Student: The target is a YolD-like family protein from Mycoplasmatota, and the binder is a nanobody.
Target sequence: MYNDRGIIKWAPFDALVGFNDLIKEMLNNKNKIEKPILNEDRLEKMDRIIKYAINKNLELEITYYETGFIKIIYGYIKKIDIYNRNVLLQSNFLIKIDDVINLNI
Starting nanobody, our first template: QVQLVESGGGLVQAGGSLRLSCAASRRIPDGYAVAWFRQAPGKEREFVAKISWDDGTTTYGDSVKGRFTISRDNAEYLVYLQMDSLKPEDTAVYYCAAGVDLYGKVPPGYFVYWGQGTQVTVSS

The predicted pose of the binder on its target:
């Protein structure tokens, strides 16, 4: 069934863009790194930092691992879900606790 | 964000010395390391040296150990790479990088801040 209003939804441009995106994704996969393994001292230090930042309502620099890359985000902690092991920022950005590799104030 | 700017590159005869500097736009965060990498044309970036910001521990690539020394200044905004007994094989663009401090030699993908690089050319 053809729909004139649907041309944009399935236009050939998506197929052409999809090919270029596939090539870019293949190159990105080549550059992916493994998740860092953190020692006990760093984990203990991060625990102290996050508790202090929550207590004093301080913005954190959060360094985290996401799908083969290390990324940085800044934010204030809204909620820590220990059961589901998530950190929710006041921006509503969600980070897995196990993916956090460094915290700084 | 941290911005890194390298300086001190140039042309030098084999056996000579150069000192590279890396200036950070602000204090290096706790838990970070600063490292030097180098890249010759057509090759991947190679780890040269790293200094751990928390305790000052240094790590060197095998090809430069004993010849290169990484250090930092008292202000903790400058990192140096002293390069002695230079060889033509040391010719490369040298990059300063900062990222979370991990043990030992650390691949470039673990560093989140990078300088633009400074050229070092060692003639025979």
């Amino acid at each position: 069934m053809y729909n004139d209003r649907g041309i944009i939804k399935w236009a050939p441009f998506d197929a052409l863009v999809g090919f270029n995106d596939l090539i870019k994704e293949m190159l990105n996969n080549k550059n992916k790194i493994e998740k860092p393994i953190l020692n006990e001292d760093r984990l203990e230090k991060m625990d102290r930092i996050i508790k202090y930042a929550i207590n004093k309502n301080l913005e954190l620099e959060i360094t985290y691992y996401e799908t083969g890359f290390i990324k940085i985000i800044y934010g204030y902690i809204k909620k820590i879900d220990i059961y589901n092991r998530n950190v929710l920022l006041q921006s509503n950005f969600l980070i897995k606790i196990d993916d956090v590799i460094n915290l700084n104030i | 964000q941290v911005q890194l700017v390298e300086s001190g590159g140039g042309l030098v005869q084999a056996g000579g010395s150069l000192r590279l500097s890396c200036a950070a736009s602000r204090r290096i965060p706790d838990g970070y390391a600063v490292a030097w990498f180098r890249q010759a044309p057509g090759k991947e970036r190679e780890f040269v040296a790293k200094i751990s910001w928390d305790d000052g521990t240094t790590t060197y690539g095998d090809s430069v150990k004993g010849r290169f020394t990484i250090s930092r200044d008292n202000a903790e905004y400058l990192v140096y790479l002293q390069m002695d007994s230079l060889k033509p094989e040391d010719t490369a663009v040298y990059y300063c990088a900062a990222g979370v401090d991990l043990y030992g030699k650390v691949p470039p993908g673990y560093f989140v801040y990078w300088g633009q690089g400074t050229q070092v050319t060692v003639s025979s």
Both the structures and the effects on binding are computed, not measured by experiment, and residues are numbered sequentially along each chain. First mutant: D30S+Y32S in CDR1 with V100A+G109I in CDR3. Predict the direction in which it shifts affinity for the target.

Tutor: Downward; affinity likely drops by a wide margin. In the template, D30 hydrogen-bonds through its backbone to the target's N104, Y32 hydrogen-bonds to T63, and V100 packs against T63, I101 and N102. G109 only grazes I33 and I70. With all four mutations, the model can't place the binder reliably, so there are no new contacts to read. Serine and alanine are probably too small to replace what Y32 and V100 supply. The template stays.

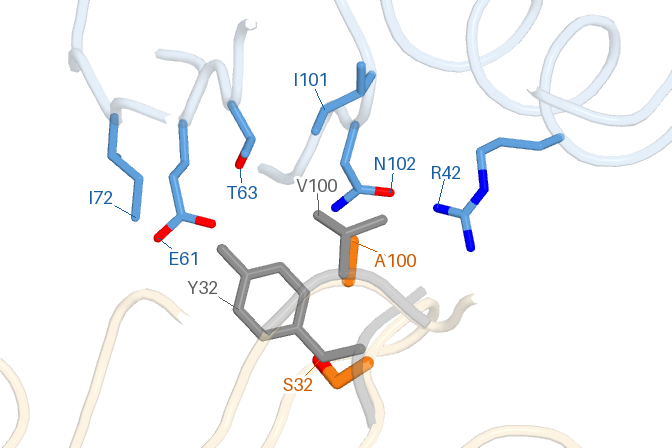
Close-up of V100A and Y32S laid onto the template's pose, old side chains gray and new ones orange, with the target's R42, E61, T63, I72, I101 and N102 in blue. Throughout, dashed lines are the polar contacts of just the one model drawn; the description keeps to bonds found in a majority of the models.

Student: Next, G31Y in CDR1 plus Y113F at the end of CDR3. Tell me if G31Y+Y113F compromises binding.

Tutor: Yes, binding is predicted to be badly compromised. G31 hydrogen-bonds through its backbone to the target's R42, and Y113 packs on I72. The mutant has no trustworthy modelled pose. A likely problem is bulk, since G31Y puts a large ring where there was no side chain at all, but the two mutations weren't separated. We keep the template.

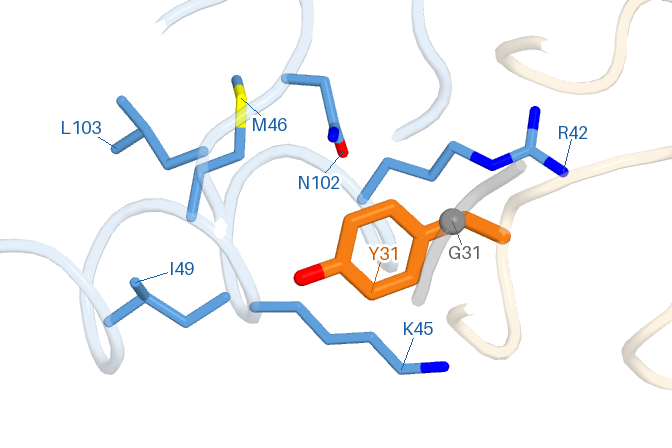
Close-up of G31Y, with the target's R42, K45, M46, I49, N102 and L103.

Student: Now S52D in CDR2 and P107A in CDR3. Sort S52D+P107A into one of three bins: stronger binder, weaker binder, or no change.

Tutor: Stronger binder, by prediction, so this mutant becomes the template. The contacts don't explain why: neither position touches the target steadily before or after. Elsewhere, the binder's Y103 gains a hydrogen bond to the backbone of the target's N39, while Y110 loses its packing on I70.

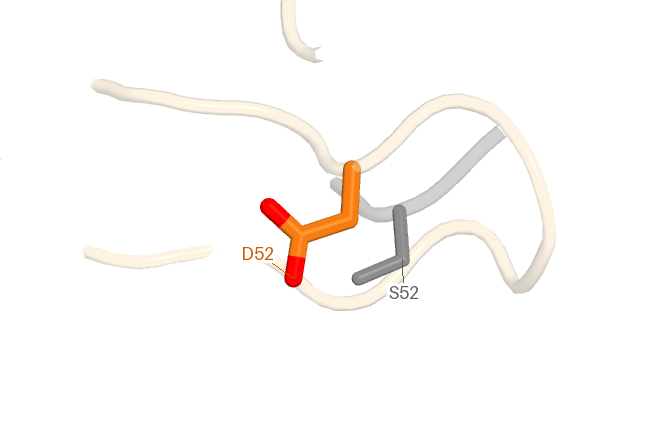
Close-up of S52D, with no target residue near enough to be drawn.

Student: R26M+D30N+Y32N in CDR1, with V100H in CDR3. Would you expect that to destabilise the binder–target complex?

Tutor: Yes, the complex is likely destabilised, and severely. In this template Y32 hydrogen-bonds to the target's E61, D30's backbone still bonds to N104, V100 packs on T63 and N102, and R26 just brushes Y74. The mutant yields no dependable pose. One plausible reason is that asparagine is much smaller than tyrosine and has no ring, so it fills position 32 poorly. The template is unchanged.

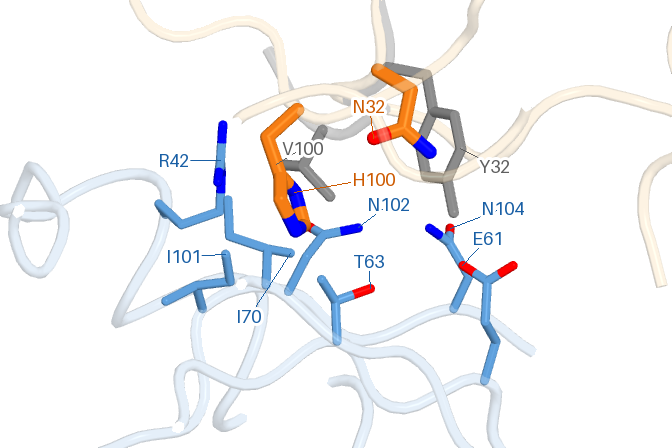
Close-up of V100H and Y32N laid onto the template's pose, with the target's R42, E61, T63, I70, I101, N102 and N104.

Student: Another four: P29S+G31S in CDR1 and L102F+Y110W in CDR3. Which way does affinity move?

Tutor: Upward; affinity likely rises, and this is the new template. S29 now hydrogen-bonds to the target's N104 and S31 to N102, where P29 and G31 had only grazed the surface. L102 packed on P36 alone; F102 also covers L38, R42 and I101. Y110 packed on I33, and W110 adds E34, P36 and I70. Y113 gains a hydrogen bond to E61. There are losses too: D30's backbone bond to N104 and Y103's contacts with N39. Larger aromatic side chains probably suit this largely nonpolar patch, though the four mutations share the credit.

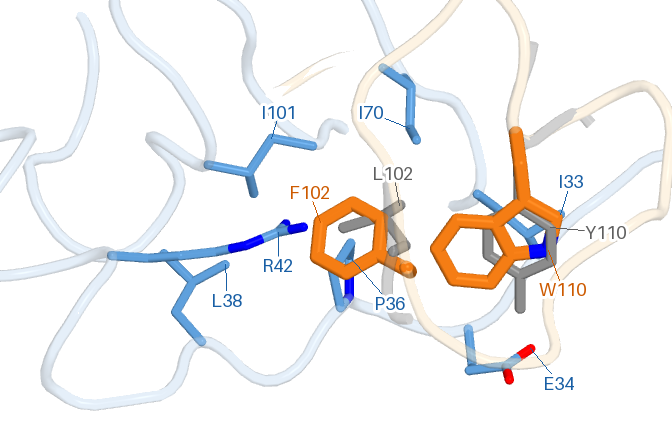
Close-up of L102F and Y110W, with the target's I33, E34, P36, L38, R42, I70 and I101.

Student: What about S29P in CDR1 with F102L in CDR3? Does S29P+F102L compromise binding?

Tutor: Yes, the prediction is a large loss. P29 still packs on the target's N104 but no longer hydrogen-bonds to it. L102 keeps P36 and gives up L38, R42 and I101. A new backbone hydrogen bond from the binder's Q1 to Y74 doesn't make up for it. Leucine is smaller than phenylalanine and has no ring, which may be why it covers less. The template stays as it was.

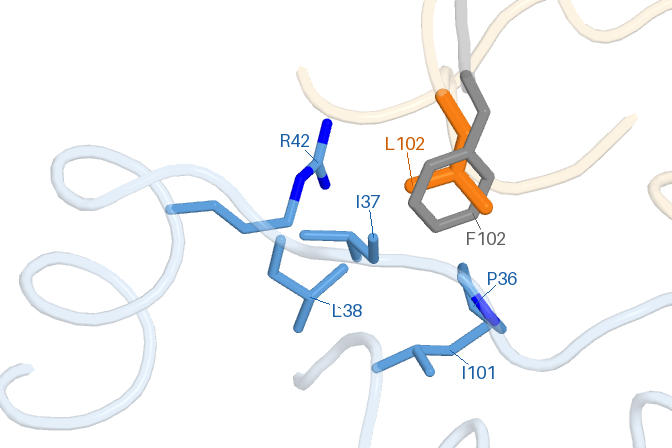
Close-up of F102L, with the target's P36, I37, L38, R42 and I101.

Student: S31L in CDR1, then D101H+F102T+G109L in CDR3. Stronger, weaker, or no change?

Tutor: Weaker binder, by a wide predicted margin. S31 had a hydrogen bond to the target's N102, D101 a backbone hydrogen bond to R42, and F102 its broad packing on P36, L38, R42 and I101. G109 merely skimmed N31, I33 and I70. None of this can be traced in the mutant, whose pose is unreliable. Threonine is small and partly polar, so it probably covers the nonpolar patch poorly. We carry the same template on.

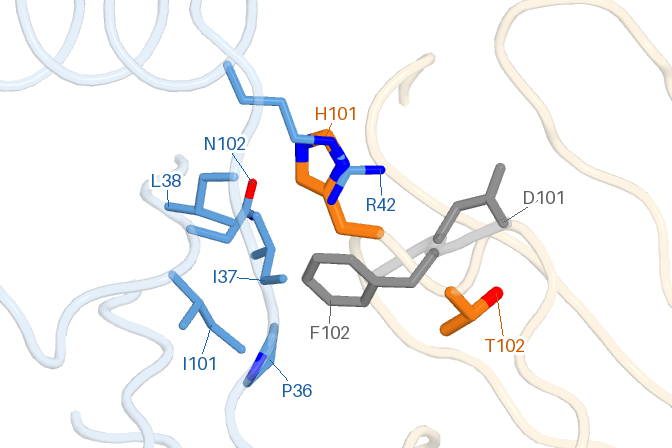
Close-up of F102T and D101H laid onto the template's pose, with the target's P36, I37, L38, R42, I101 and N102.

Student: Y32F in CDR1 and Y103P in CDR3. Would Y32F+Y103P destabilise the complex?

Tutor: No, the complex is likely stabilised, and this mutant becomes the template. Y32 hydrogen-bonded to the target's E61; F32, lacking the hydroxyl, packs on N102 instead. Position 103 has no steady target contact either way. Nearby, S29 swaps its hydrogen bond from N104 to N102 while packing on N104, and V100 gains I101 as F102 loses it. These trades don't clearly explain the gain.

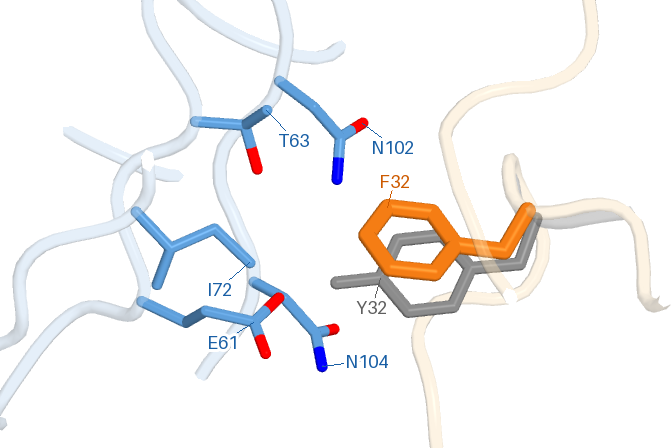
Close-up of Y32F, with the target's E61, T63, I72, N102 and N104.

Student: Three in CDR1, R27I+I28M+S29Q, plus V112P in CDR3. Predict the direction.

Tutor: Downward; affinity likely drops, though less drastically than in the collapsed mutants. I27 and M28 lose their faint touches on the target's N104. Q29 still packs on N104 but loses the hydrogen bond to N102. P112 keeps I70 and I72 and adds K71. The whole pose shifts: F102 regains I101, and P108 and G109 pick up N31, but F32 lets go of N102, and V100 of T63 and I101. With so much moving, no single mutation can be blamed. The template holds.

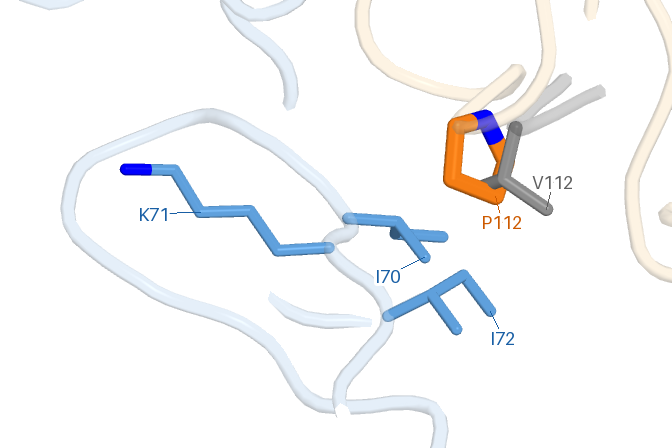
Close-up of V112P, with the target's I70, K71 and I72.

Student: S31P in CDR1 and G109R in CDR3. Is binding compromised by S31P+G109R?

Tutor: Yes, heavily, according to the model. In the current template S31 hydrogen-bonds to the target's K45, and G109 lies lightly against I33 and I70. No credible pose survives. Proline has no hydroxyl to keep the K45 bond, which may contribute, but arginine arrived at the same time. The template remains.

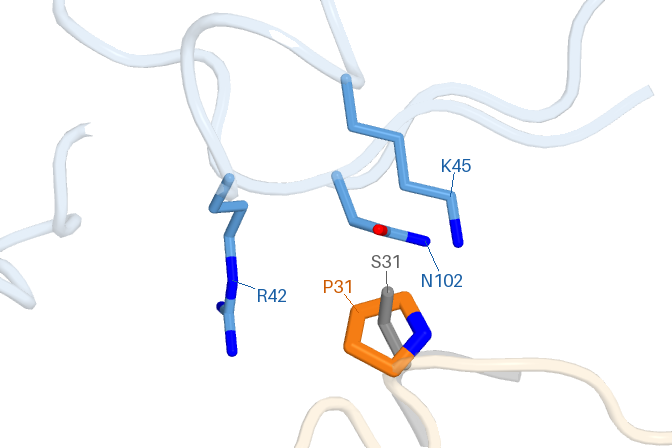
Close-up of S31P, with the target's R42, K45 and N102.

Student: S29Q+D30G+F32N in CDR1, with G109A in CDR3. Which bin?

Tutor: Weaker binder, with a large predicted drop. Here the pose can be read. Q29 only grazes the target's N104, losing the hydrogen bond to N102. D30 had a salt bridge with K45, and G30 barely reaches it. F32 packed on N102; N32 has no steady contact. A109 touches the target as lightly as G109 did. Losing the negative charge opposite K45 is a likely part of the cost. The template stands.

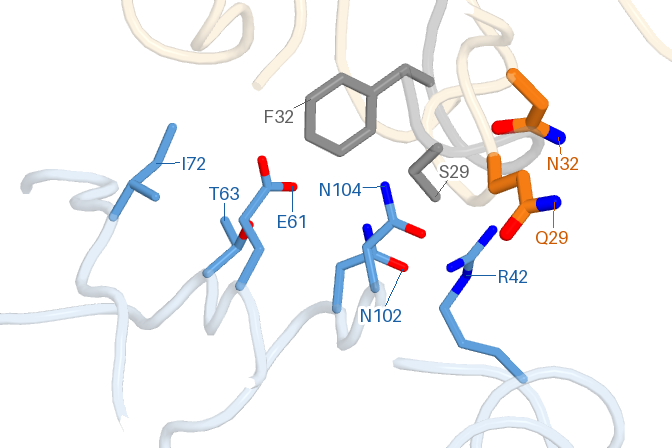
Close-up of S29Q and F32N, with the target's R42, E61, T63, I72, N102 and N104.

Student: V106T+G109S, both in CDR3. Would you expect that to destabilise the complex?

Tutor: No, complex stability likely stays about the same, so the template isn't replaced. S109 gains a hydrogen bond to the backbone of the target's N31, while position 106 has no steady contact before or after. Meanwhile K105 loses its salt bridge with E34, and W110 its packing there. Perhaps the new polar contact is offset by the lost charge pair.

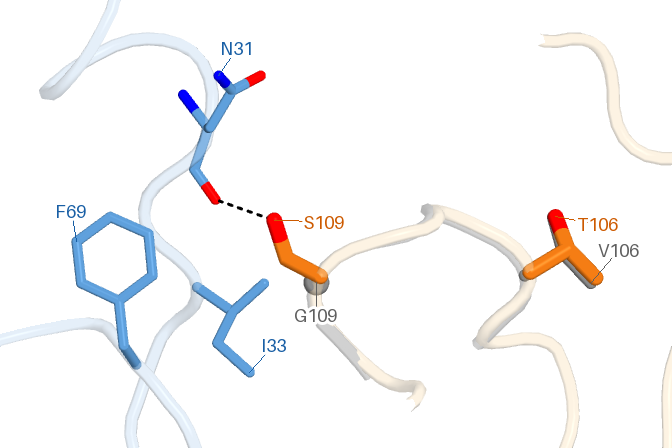
Close-up of G109S and V106T, with the target's N31, I33 and F69.

Student: V112W+Y113D, side by side in CDR3. Which direction?

Tutor: Downward; affinity likely drops a great deal. V112 packs on the target's I70 and I72. Y113 packs on E61 and I72 and hydrogen-bonds to E61 and Y74. The mutant has no convincing pose. Aspartate is small and ringless, so it probably can't stand in for tyrosine, but V112W may matter as well. No change of template.

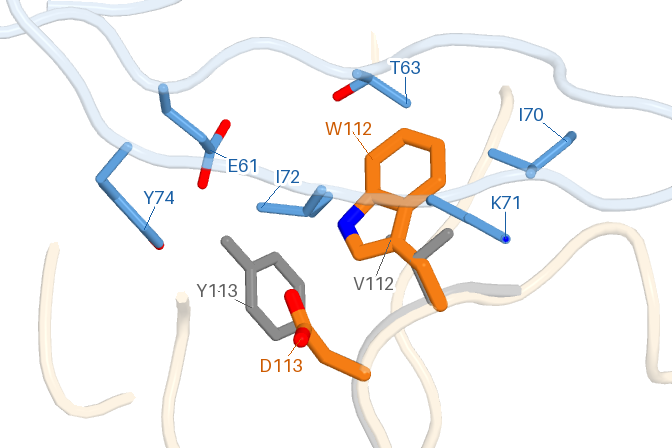
Close-up of V112W and Y113D laid onto the template's pose, with the target's E61, T63, I70, K71, I72 and Y74.

Student: R26Q+S29L+F32Y in CDR1 and D101G in CDR3. Does this mutant compromise binding?

Tutor: Yes, the predicted loss is large. Q26 and L29 have no steady contact, so S29's hydrogen bond to the target's N102 and packing on N104 are gone. Y32 hydrogen-bonds to E61 again but stops packing on N102. G101 only grazes R42, where D101 had a backbone hydrogen bond. D30 also loses K45, V100 loses T63, and F102 loses R42. Leucine's nonpolar side chain can't hydrogen-bond, which may explain the loss at position 29. The template is kept.

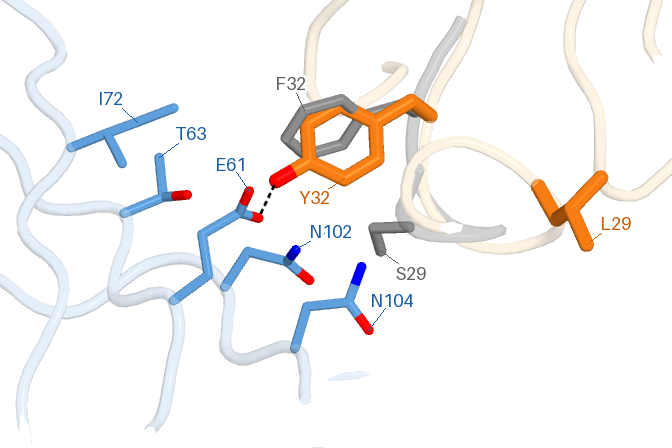
Close-up of F32Y and S29L, with the target's E61, T63, I72, N102 and N104.

Student: I28L in CDR1, and D101E+F102I+W110S in CDR3. Stronger, weaker, or no change?

Tutor: Weaker binder, again by a large predicted margin. L28 grazes the target's N104 just as I28 did. E101 loses the backbone hydrogen bond to R42, I102 keeps only P36, and S110 merely skims I33 and I70. F32 also drops N102, and K105 drops E34; V112's new packing on K71 is small compensation. Replacing a large aromatic with a small polar serine probably uncovers much of the patch. The template survives.

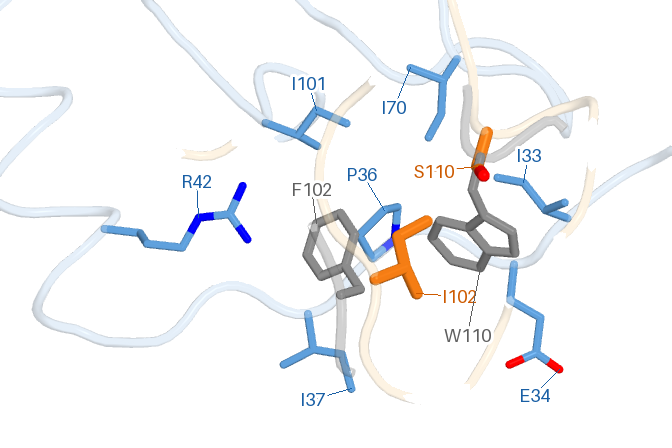
Close-up of F102I and W110S, with the target's I33, E34, P36, I37, R42, I70 and I101.

Student: S31D in CDR1 and D101S+F102Q+Y113R in CDR3. Would this one destabilise the complex?

Tutor: Yes, the complex is likely destabilised, and strongly, although some new contacts look attractive. D31 forms a salt bridge with the target's K45 and packs on R42, and S101 keeps the backbone hydrogen bond to R42. But Q102 holds P36 and bonds to the backbone of I37 while losing L38 and R42. R113 keeps I72 and loses E61 and Y74. V100 trades T63 and N102 for I70. Polar glutamine is probably a poorer cover for this patch than phenylalanine. Same template.

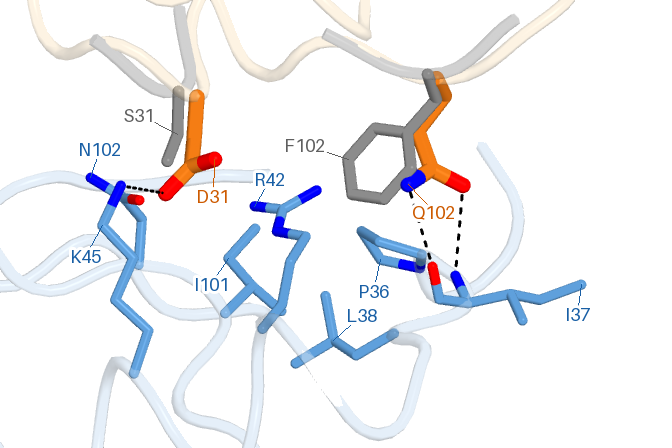
Close-up of F102Q and S31D, with the target's P36, I37, L38, R42, K45, I101 and N102.

Student: F32W in CDR1 and G109S in CDR3. Where does affinity go?

Tutor: Downward; affinity likely drops, though not as steeply. W32 only brushes the target's E61, I72, N102 and N104, with no firm packing. S29 loses N102 and N104, and D30 loses K45. R26 gains a salt bridge with E61, F102 regains I101, and S109 again bonds to N31's backbone. Since G109S also appeared in the roughly neutral mutant, F32W is the likelier culprit, perhaps because tryptophan is too large here. The template stays.

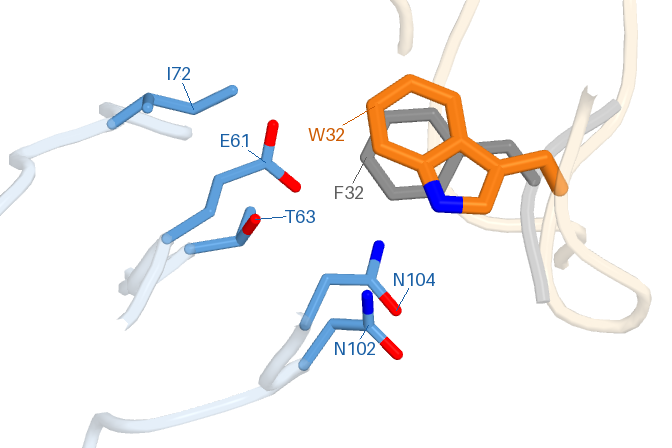
Close-up of F32W, with the target's E61, T63, I72, N102 and N104.

Student: W110N+V112A, both in CDR3. Does that compromise binding?

Tutor: Yes, severely, by prediction. W110 packs on the target's I33, E34, P36 and I70, and V112 on I70 and I72. The mutant's pose can't be trusted. Both replacements are smaller, so lost nonpolar cover is the probable reason, without saying which matters more. The template is unchanged.

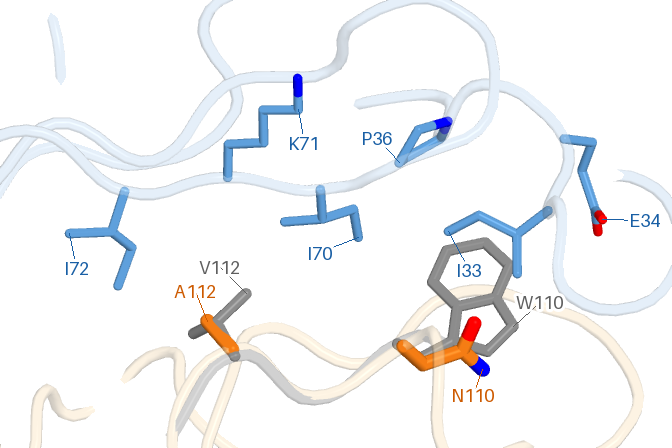
Close-up of W110N and V112A laid onto the template's pose, with the target's I33, E34, P36, I70, K71 and I72.

Student: So which design is the overall best?

Tutor: The Y32F+Y103P mutant, which also carries S52D, P107A, P29S, G31S, L102F and Y110W. It is predicted to bind far more strongly than the starting nanobody.
Best design: QVQLVESGGGLVQAGGSLRLSCAASRRISDSFAVAWFRQAPGKEREFVAKIDWDDGTTTYGDSVKGRFTISRDNAEYLVYLQMDSLKPEDTAVYYCAAGVDFPGKVAPGWFVYWGQGTQVTVSS

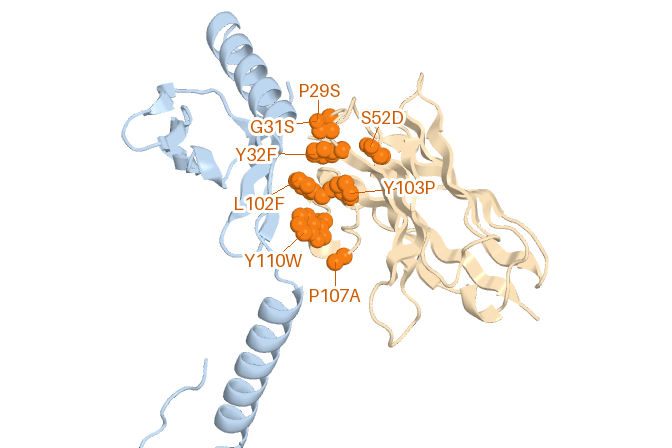
The whole final complex, target pale blue and binder pale orange, with the side chains that differ from the start as orange spheres.

Student: What does this target want from a binder?

Tutor: The predictions favor a broad nonpolar CDR3 surface framed by polar contacts. F102 and W110 cover the target's I33, P36, L38 and I70, and want large aromatic side chains; every smaller or more polar replacement tried there came in a much weaker mutant. V112 belongs against I70 and I72, since proline, tryptophan and alanine all appeared in losing mutants. Y113 uses both its ring and its hydrogen bonds, to E61, I72 and Y74. V100 fills the space by T63, I101 and N102.

In CDR1, a small polar serine suits positions 29 and 31, facing N102, N104 and K45. D30 supplies a negative charge for K45, and F32 packs on N102. D101 holds R42 through its backbone, yet keeping that bond didn't rescue the mutant with D101S.

Avoid bulk at 31, small polar residues at 32, and large side chains at 109, where serine looks tolerable. Don't count contacts alone: S31D kept a salt bridge with K45 in a mutant that still lost badly. And keep some doubt, because every mutant combined mutations, so most of these lessons rest on patterns, not isolated effects.